Client: The target is a PadR family transcriptional regulator from Actinomycetes.

Target sequence: MKRALLPYLVLRQLQEEPAHGYLILARLEQLGVHGVKSGTLYPLLRSMEENGEVTSHWQTADSGPARKVFQLSDQGIAAIELLTEWFSDLDFTEQDEERA

Starting nanobody: QVQLVESGGGLVQAGGSLRLSCAASGFTDSLVAMAWFRRAPGKEREFVAAIGVRRGRANYADSVKGRFTISRDHAKNTVSLQMNSLRPEDTAVYYCAAISREYVAGFFLLNMEYWGQGTRVTVSA

Backbone model:
């Protein structure tokens, strides 16, 4: 279940505010989604950017290297709305609860 | 498995209106969303609008918000795009797209599963 929701949770965090990857990892831990590593998150973010759901820009830091900050595109907002509708669907709830 | 056929493209003057239509056929019971994308000459495909099949919630690109309306005829599995206050920059090939429940469950990224052939819209100054 948690792996099936990871893309949705990442998009939802970017809906709250733009974020760099380390902040996304920290917030996933706070939500109780444990064990998500950078080796999992960054390929997912790259895929979302390639698909058009997410865009990015470099943000200058006061000290240290610039950070890549991710934000939703219009397509990403549409993706969240469709996934939210799908997750609240009775059929998805039945699938999610089935012991396949 | 799902076939999408667009219609309604054509030539229209700036400030005018045009209505695009997309009919879905085949195994359409599992569709969860339908959308419109467009590709202008020399540009990448861009998102225009999407509508959820079950609840009909619509989402729009900022560039078309307030001018375009996506709607769905539930009985006919048809999605329409009403385009008002058209501008020359709206000139593009418009593509209907759809995604199934099985595809969303497997990937969770909205990379559309089915695509139409496109209908050309030209907006003259």
């Amino acid at each position: 279940m948690k792996r099936a929701l990871l893309p949705y949770l990442v998009l939802r965090q970017l809906q709250e505010e733009p974020a760099h990857g380390y902040l996304i990892l920290a917030r996933l831990e706070q939500l109780g989604v444990h064990g998500v590593k950078s080796g999992t998150l960054y390929p997912l973010l790259r895929s979302m950017e390639e698909n058009g759901e997410v865009t990015s820009h470099w943000q200058t830091a006061d000290s240290g290297p610039a950070r890549k900050v991710f934000q939703l595109s219009d397509q990403g907002i549409a993706a969240i709305e469709l996934l939210t509708e799908w997750f609240s669907d009775l059929d998805f709830t039945e699938q999610d609860e089935e012991r396949a | 498995q799902v076939q999408l056929v667009e219609s309604g493209g054509g030539l229209v003057q700036a400030g005018g209106s045009l209505r695009l239509s997309c009919a879905a056929s085949g195994f359409t019971d599992s569709l969860v969303a339908m959308a419109w994308f467009r590709r202008a000459p020399g540009k990448e495909r861009e998102f225009v609008a999407a509508i959820g099949v079950r609840r009909g919630r619509a989402n729009y690109a900022d560039s078309v918000k307030g001018r375009f309306t996506i709607s769905r005829d539930h009985a006919k599995n048809t999605v329409s795009l009403q385009m008002n206050s058209l501008r020359p920059e709206d000139t593009a090939v418009y593509y209907c797209a759809a995604i199934s429940r099985e595809y969303v469950a497997g990937f969770f990224l909205l990379n559309m599963e089915y695509w139409g052939q496109g209908t050309r819209v030209t907006v003259s100054a």

Consultant: All structures and binding outcomes discussed here are computed predictions, not measurements.

Client: Numbering sequentially along each chain, what does R101K+A105I in the binder's CDR3 do?

Consultant: The predicted effect is neutral. K101 lies against target W86 as the arginine does, while I105 only grazes target M1, R3 and W86. The starting design remains the template, the best design so far, on which each variant is built.

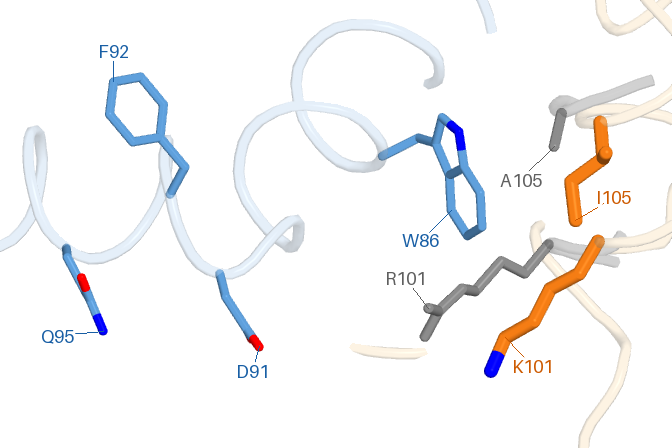
R101K+A105I near target W86, D91, F92 and Q95, with old side chains gray, new ones orange and target residues blue. These views use one predicted model apiece and draw its polar contacts as dashes; a bond that most other predictions lack is treated as absent in the text.

Client: What about G52Y+F108Y, in CDR2 and CDR3?

Consultant: The modelled interaction is about as strong as before. G52 hardly reaches the target, whereas Y52 hydrogen-bonds to the backbone of target A78 and L82. Y108 keeps target P7 and trades A4 for R3. The contacts don't explain why the added bonds bring no net gain, and the template stays.

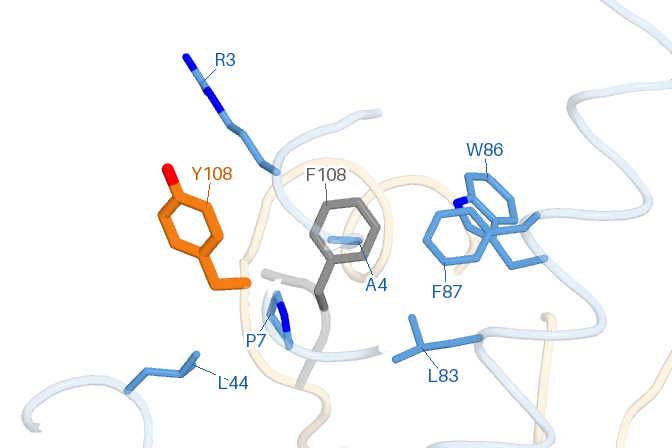
F108Y among target R3, A4, P7, W86 and F87.

Client: And V104Y+A105I, both in CDR3?

Consultant: It is level with the template by the score. Both positions still rest on target W86, and the tyrosine also reaches target L83. Extra bulk here seems tolerated but unrewarded, so neither substitution is kept.

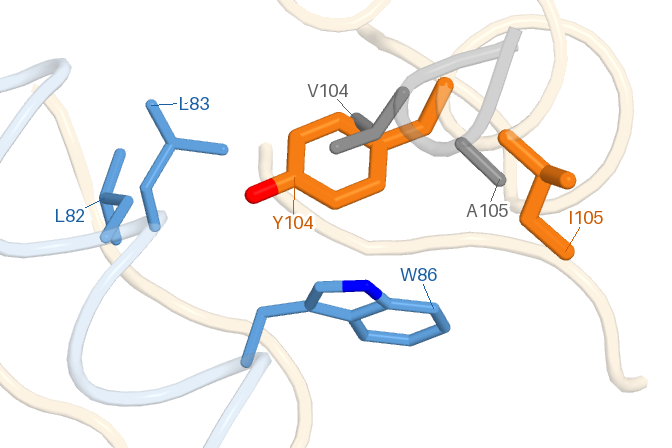
V104Y+A105I beside target L82, L83 and W86.

Client: How does R57L+A105L fare?

Consultant: There is no appreciable predicted change, and the template stands. In CDR2, L57 gives up the arginine's salt bridge to target E81 and finds no lasting partner, while L105 merely brushes target W86. That suggests the salt bridge is dispensable.

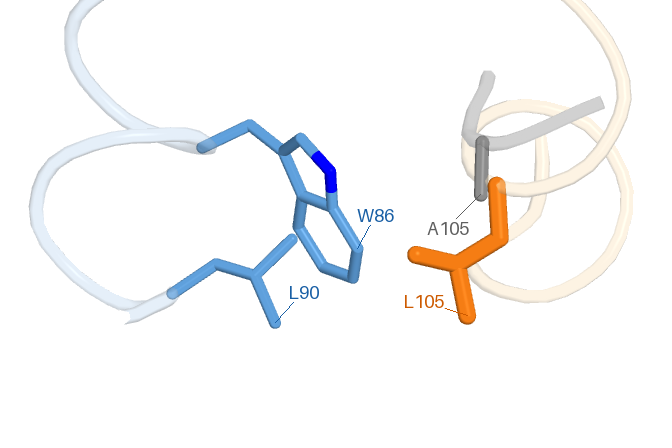
A105L beside target W86 and L90.

Client: What happens with R55L+N59R in CDR2?

Consultant: The modelled interaction gets weaker, so the pair is dropped. In the template, R55 lies against target E85 and makes a backbone hydrogen bond with it, and N59 sits on target A78 and E81. The variant has no reliable pose. Removing a positive charge near this acidic helix or crowding position 59 could be responsible.

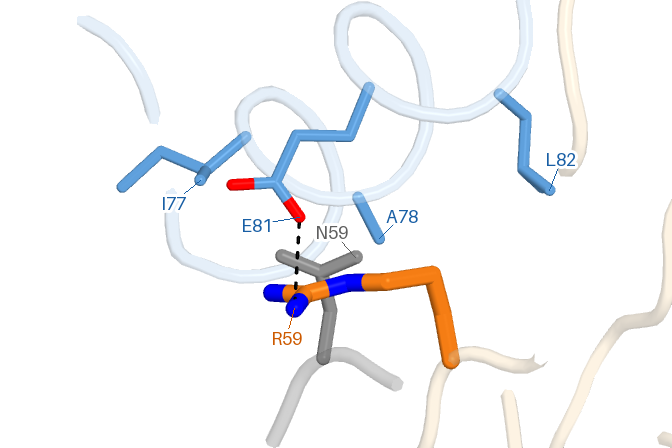
N59R near target I77, A78, E81 and L82.

Client: And A33E+R54V, in CDR1 and CDR2?

Consultant: This variant is inferior by the score and is not kept. Binder A33 normally touches target L82, and binder R54 forms a salt bridge with target D89. The new arrangement is uncertain, but placing a carboxylate against leucine and removing a charge pair are both plausible costs.

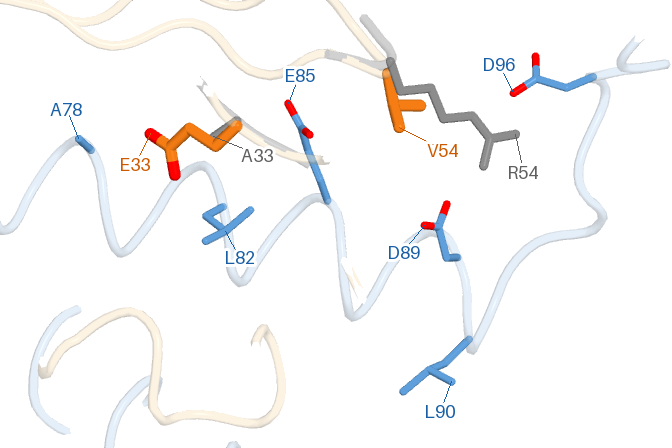
A33E+R54V with target A78, L82, E85 and D89.

Client: What does G52N+R57S do in CDR2?

Consultant: The modelled interaction gets much stronger. Where glycine offers almost nothing, N52 rests on target L82 and hydrogen-bonds to target E85. S57 exchanges the salt bridge with target E81 for its own hydrogen bond to E85. Short polar side chains converging on one carboxylate seem to suit this helix, though neither can be credited alone. Elsewhere, packing is lost between binder R54 and target D89, and between binder A105 and target W86. This variant becomes the template.

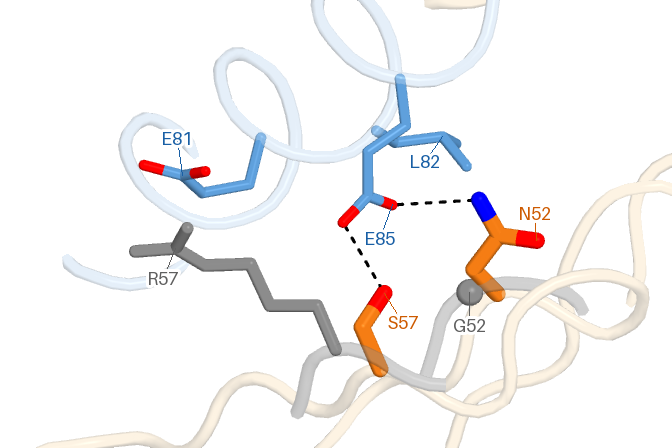
G52N+R57S facing target E81, L82 and E85.

Client: How about R55N+L110W, in CDR2 and CDR3?

Consultant: The predicted effect is negative. N55 loses the salt bridge that R55 now makes with target D89, and binder S57 loses its bond to target E85. L110 sits on target A79 and L83, whereas tryptophan leaves L83, spreads toward Q75 and L82, and hydrogen-bonds to E53. Those new contacts apparently fail to offset the losses, and the template is unchanged.

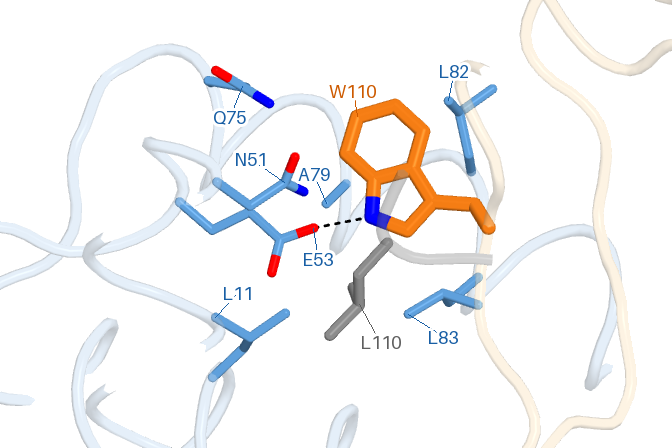
L110W among target E53, Q75, A79, L82 and L83.

Client: And S57T+F107L, in the same loops?

Consultant: By the score it is inferior, so neither is adopted. T57 preserves the hydrogen bond to target E85 and adds packing there and on E81. L107, however, loses the phenylalanine's contact with target R3, and the binder shifts position. The missing ring may be the cause, but threonine could contribute.

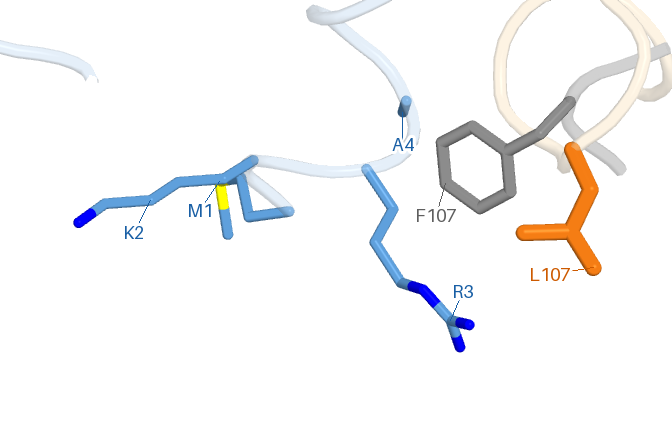
F107L beside target M1, K2, R3 and A4.

Client: What comes of N111W+M112F in CDR3?

Consultant: The predicted effect is positive, making this the new template. N111 hydrogen-bonds to target N51, while W111 covers target S47, N51 and E53 and bonds to E53. F112, like the methionine, has no consistent contact, but binder F108 gains target L5 and F87. The benefit could come from the broad indole surface or from a better seated loop.

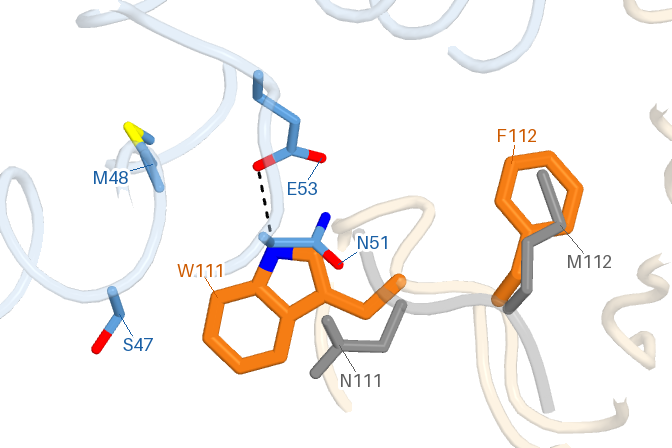
N111W+M112F near target S47, M48, N51 and E53.

Client: What about A33I+L110M, in CDR1 and CDR3?

Consultant: The modelled interaction gets much weaker, and the template holds. A33 and L110 both meet target L82 there, with L110 also on target A79 and L83. The variant cannot be placed with confidence. Both substitutions are hydrophobic, so shape probably matters: isoleucine may need too much room, or methionine may fit less snugly.

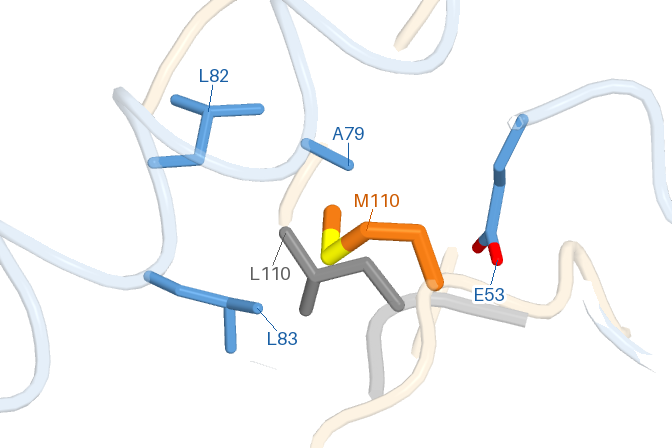
L110M with target E53, A79, L82 and L83.

Client: And F108L+L109Y in CDR3?

Consultant: It is far inferior by the score and is set aside. In the template, F108 nestles among target A4, L5, W86 and F87, and L109 rests on target P7. No dependable pose emerges, so I can only infer that leucine underfills the aromatic site, or that tyrosine is too large or polar next door.

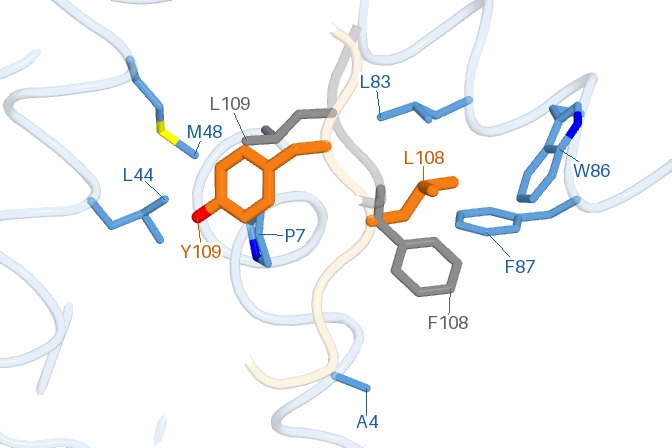
F108L+L109Y laid onto the template's pose, near target A4, P7, W86 and F87.

Client: How does A105D+L110V do in that loop?

Consultant: The predicted effect is strongly negative, so the template stays. A105 touches target W86, and L110 reaches target A79, L82 and L83. The variant's placement is unresolved. Aspartate may be costly to bury beside tryptophan, and valine may be too short for the nonpolar patch.

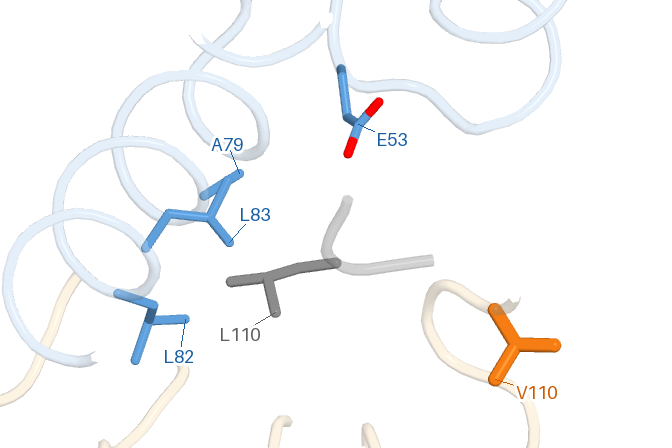
L110V laid onto the template's pose, near target E53, A79, L82 and L83.

Client: What about R101L+W111N, also in CDR3?

Consultant: This variant is superior by the score and becomes the template. R101 only skims target W86, whereas L101 settles against it, a natural match for a nonpolar side chain. Restoring N111 gives up the tryptophan's contacts. Binder F107 gains target R3, A4 and L6, while binder V104 leaves target W86 and binder F108 leaves target L5. W111 is evidently not required with L101 and F112 present.

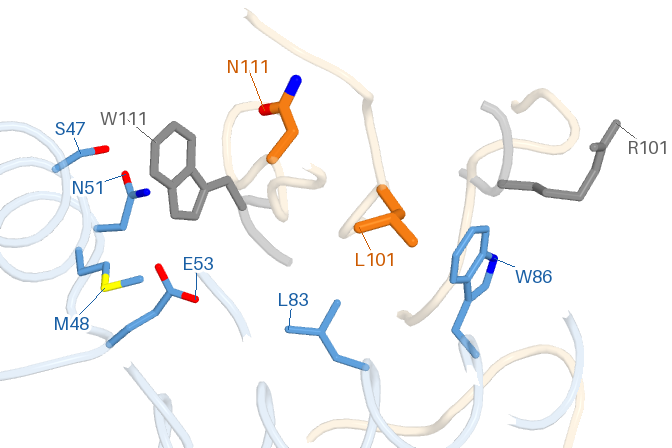
R101L+W111N with target S47, N51, E53, L83 and W86.

Client: And S57H+L110I, in CDR2 and CDR3?

Consultant: The modelled interaction becomes far weaker, and both are discarded. H57 loses serine's hydrogen bond to target E85, although binder R55 gains a backbone bond there. I110 touches target A79 and L83 just as leucine does. The lost bond is the visible suspect, but isoleucine's different branching may carry a cost that the contacts don't reveal.

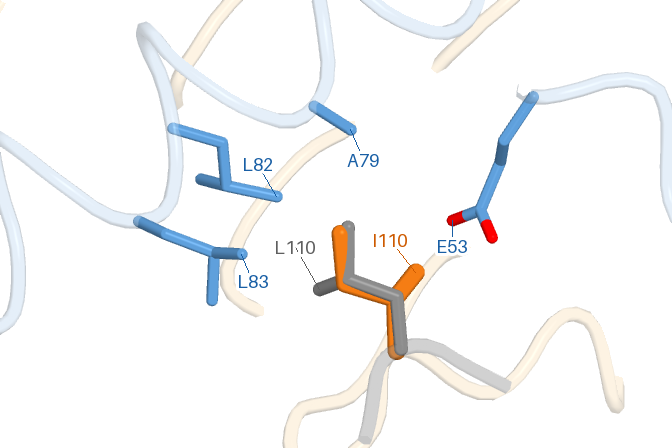
L110I beside target E53, A79, L82 and L83.

Client: What does L110R+F112L do in CDR3?

Consultant: It has a large negative predicted effect, and the template is retained. R110 abandons target A79 and L83 for N51. F112 by now lies on target N51, E53 and Q75, contacts that L112 lacks. The pose moves, and binder F107 loses target R3, A4 and L6, though binder V104 regains target W86. A charge probably suits the nonpolar patch poorly, and losing the ring may add to the cost.

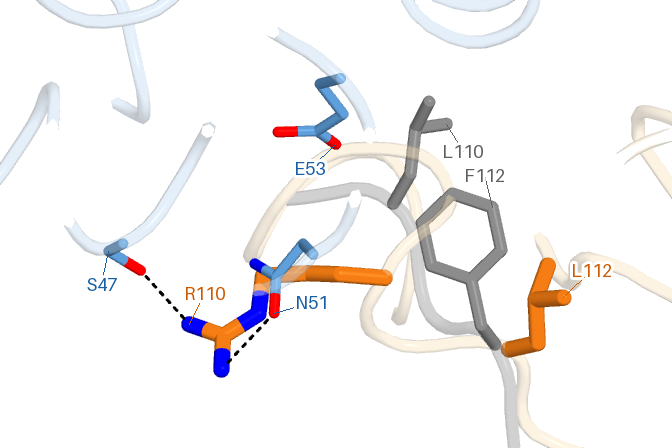
L110R+F112L near target S47, N51 and E53, with the template laid onto the new pose.

Client: Which design is best overall?

Consultant: The current template, which carries G52N+R57S+R101L+M112F relative to the start. It is far superior to the starting design by the score, and its interface is predicted with confidence.

Final sequence: QVQLVESGGGLVQAGGSLRLSCAASGFTDSLVAMAWFRRAPGKEREFVAAINVRRGSANYADSVKGRFTISRDHAKNTVSLQMNSLRPEDTAVYYCAAISLEYVAGFFLLNFEYWGQGTRVTVSA

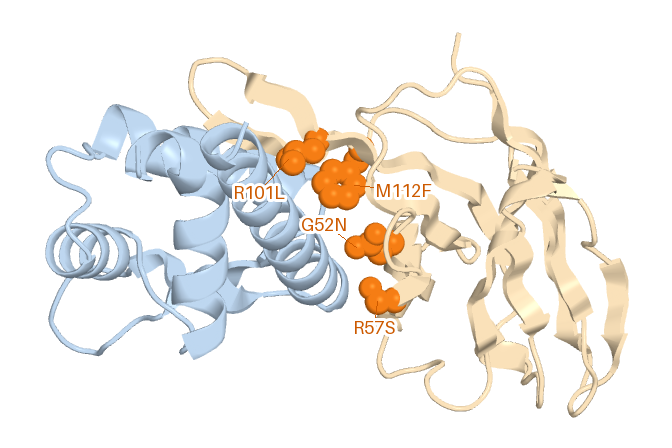
The whole final complex, with the target pale blue, the binder pale orange and the side chains that differ from the start as orange spheres.

Client: So what does this target want from a binder?

Consultant: The predictions favor a polar CDR2 facing the target's acidic helix. Short hydrogen-bonding side chains, binder N52 and S57, meet target E85, while binder R54 and R55 pair with target D89.

In CDR3 they favor hydrophobic side chains of particular shapes: leucine at 101 on target W86, at 109 on P7, and at 110 on A79 and L83. Phenylalanines at 107 and 108 cover the target's N-terminal helix, with 108 also reaching F87, and another at 112 lies on target N51, E53 and Q75. The binder's small A33 sits on target L82, and its framework F37 and F47 lie around target Q75.

They disfavor variants that remove the arginine at 54 or 55, enlarge or charge position 33, put histidine at 57, swap those CDR3 rings for leucine, or replace L110, even conservatively. Extra bulk at 104 and 105 brings no predicted gain. Because the substitutions come in pairs, each single-position preference remains an inference.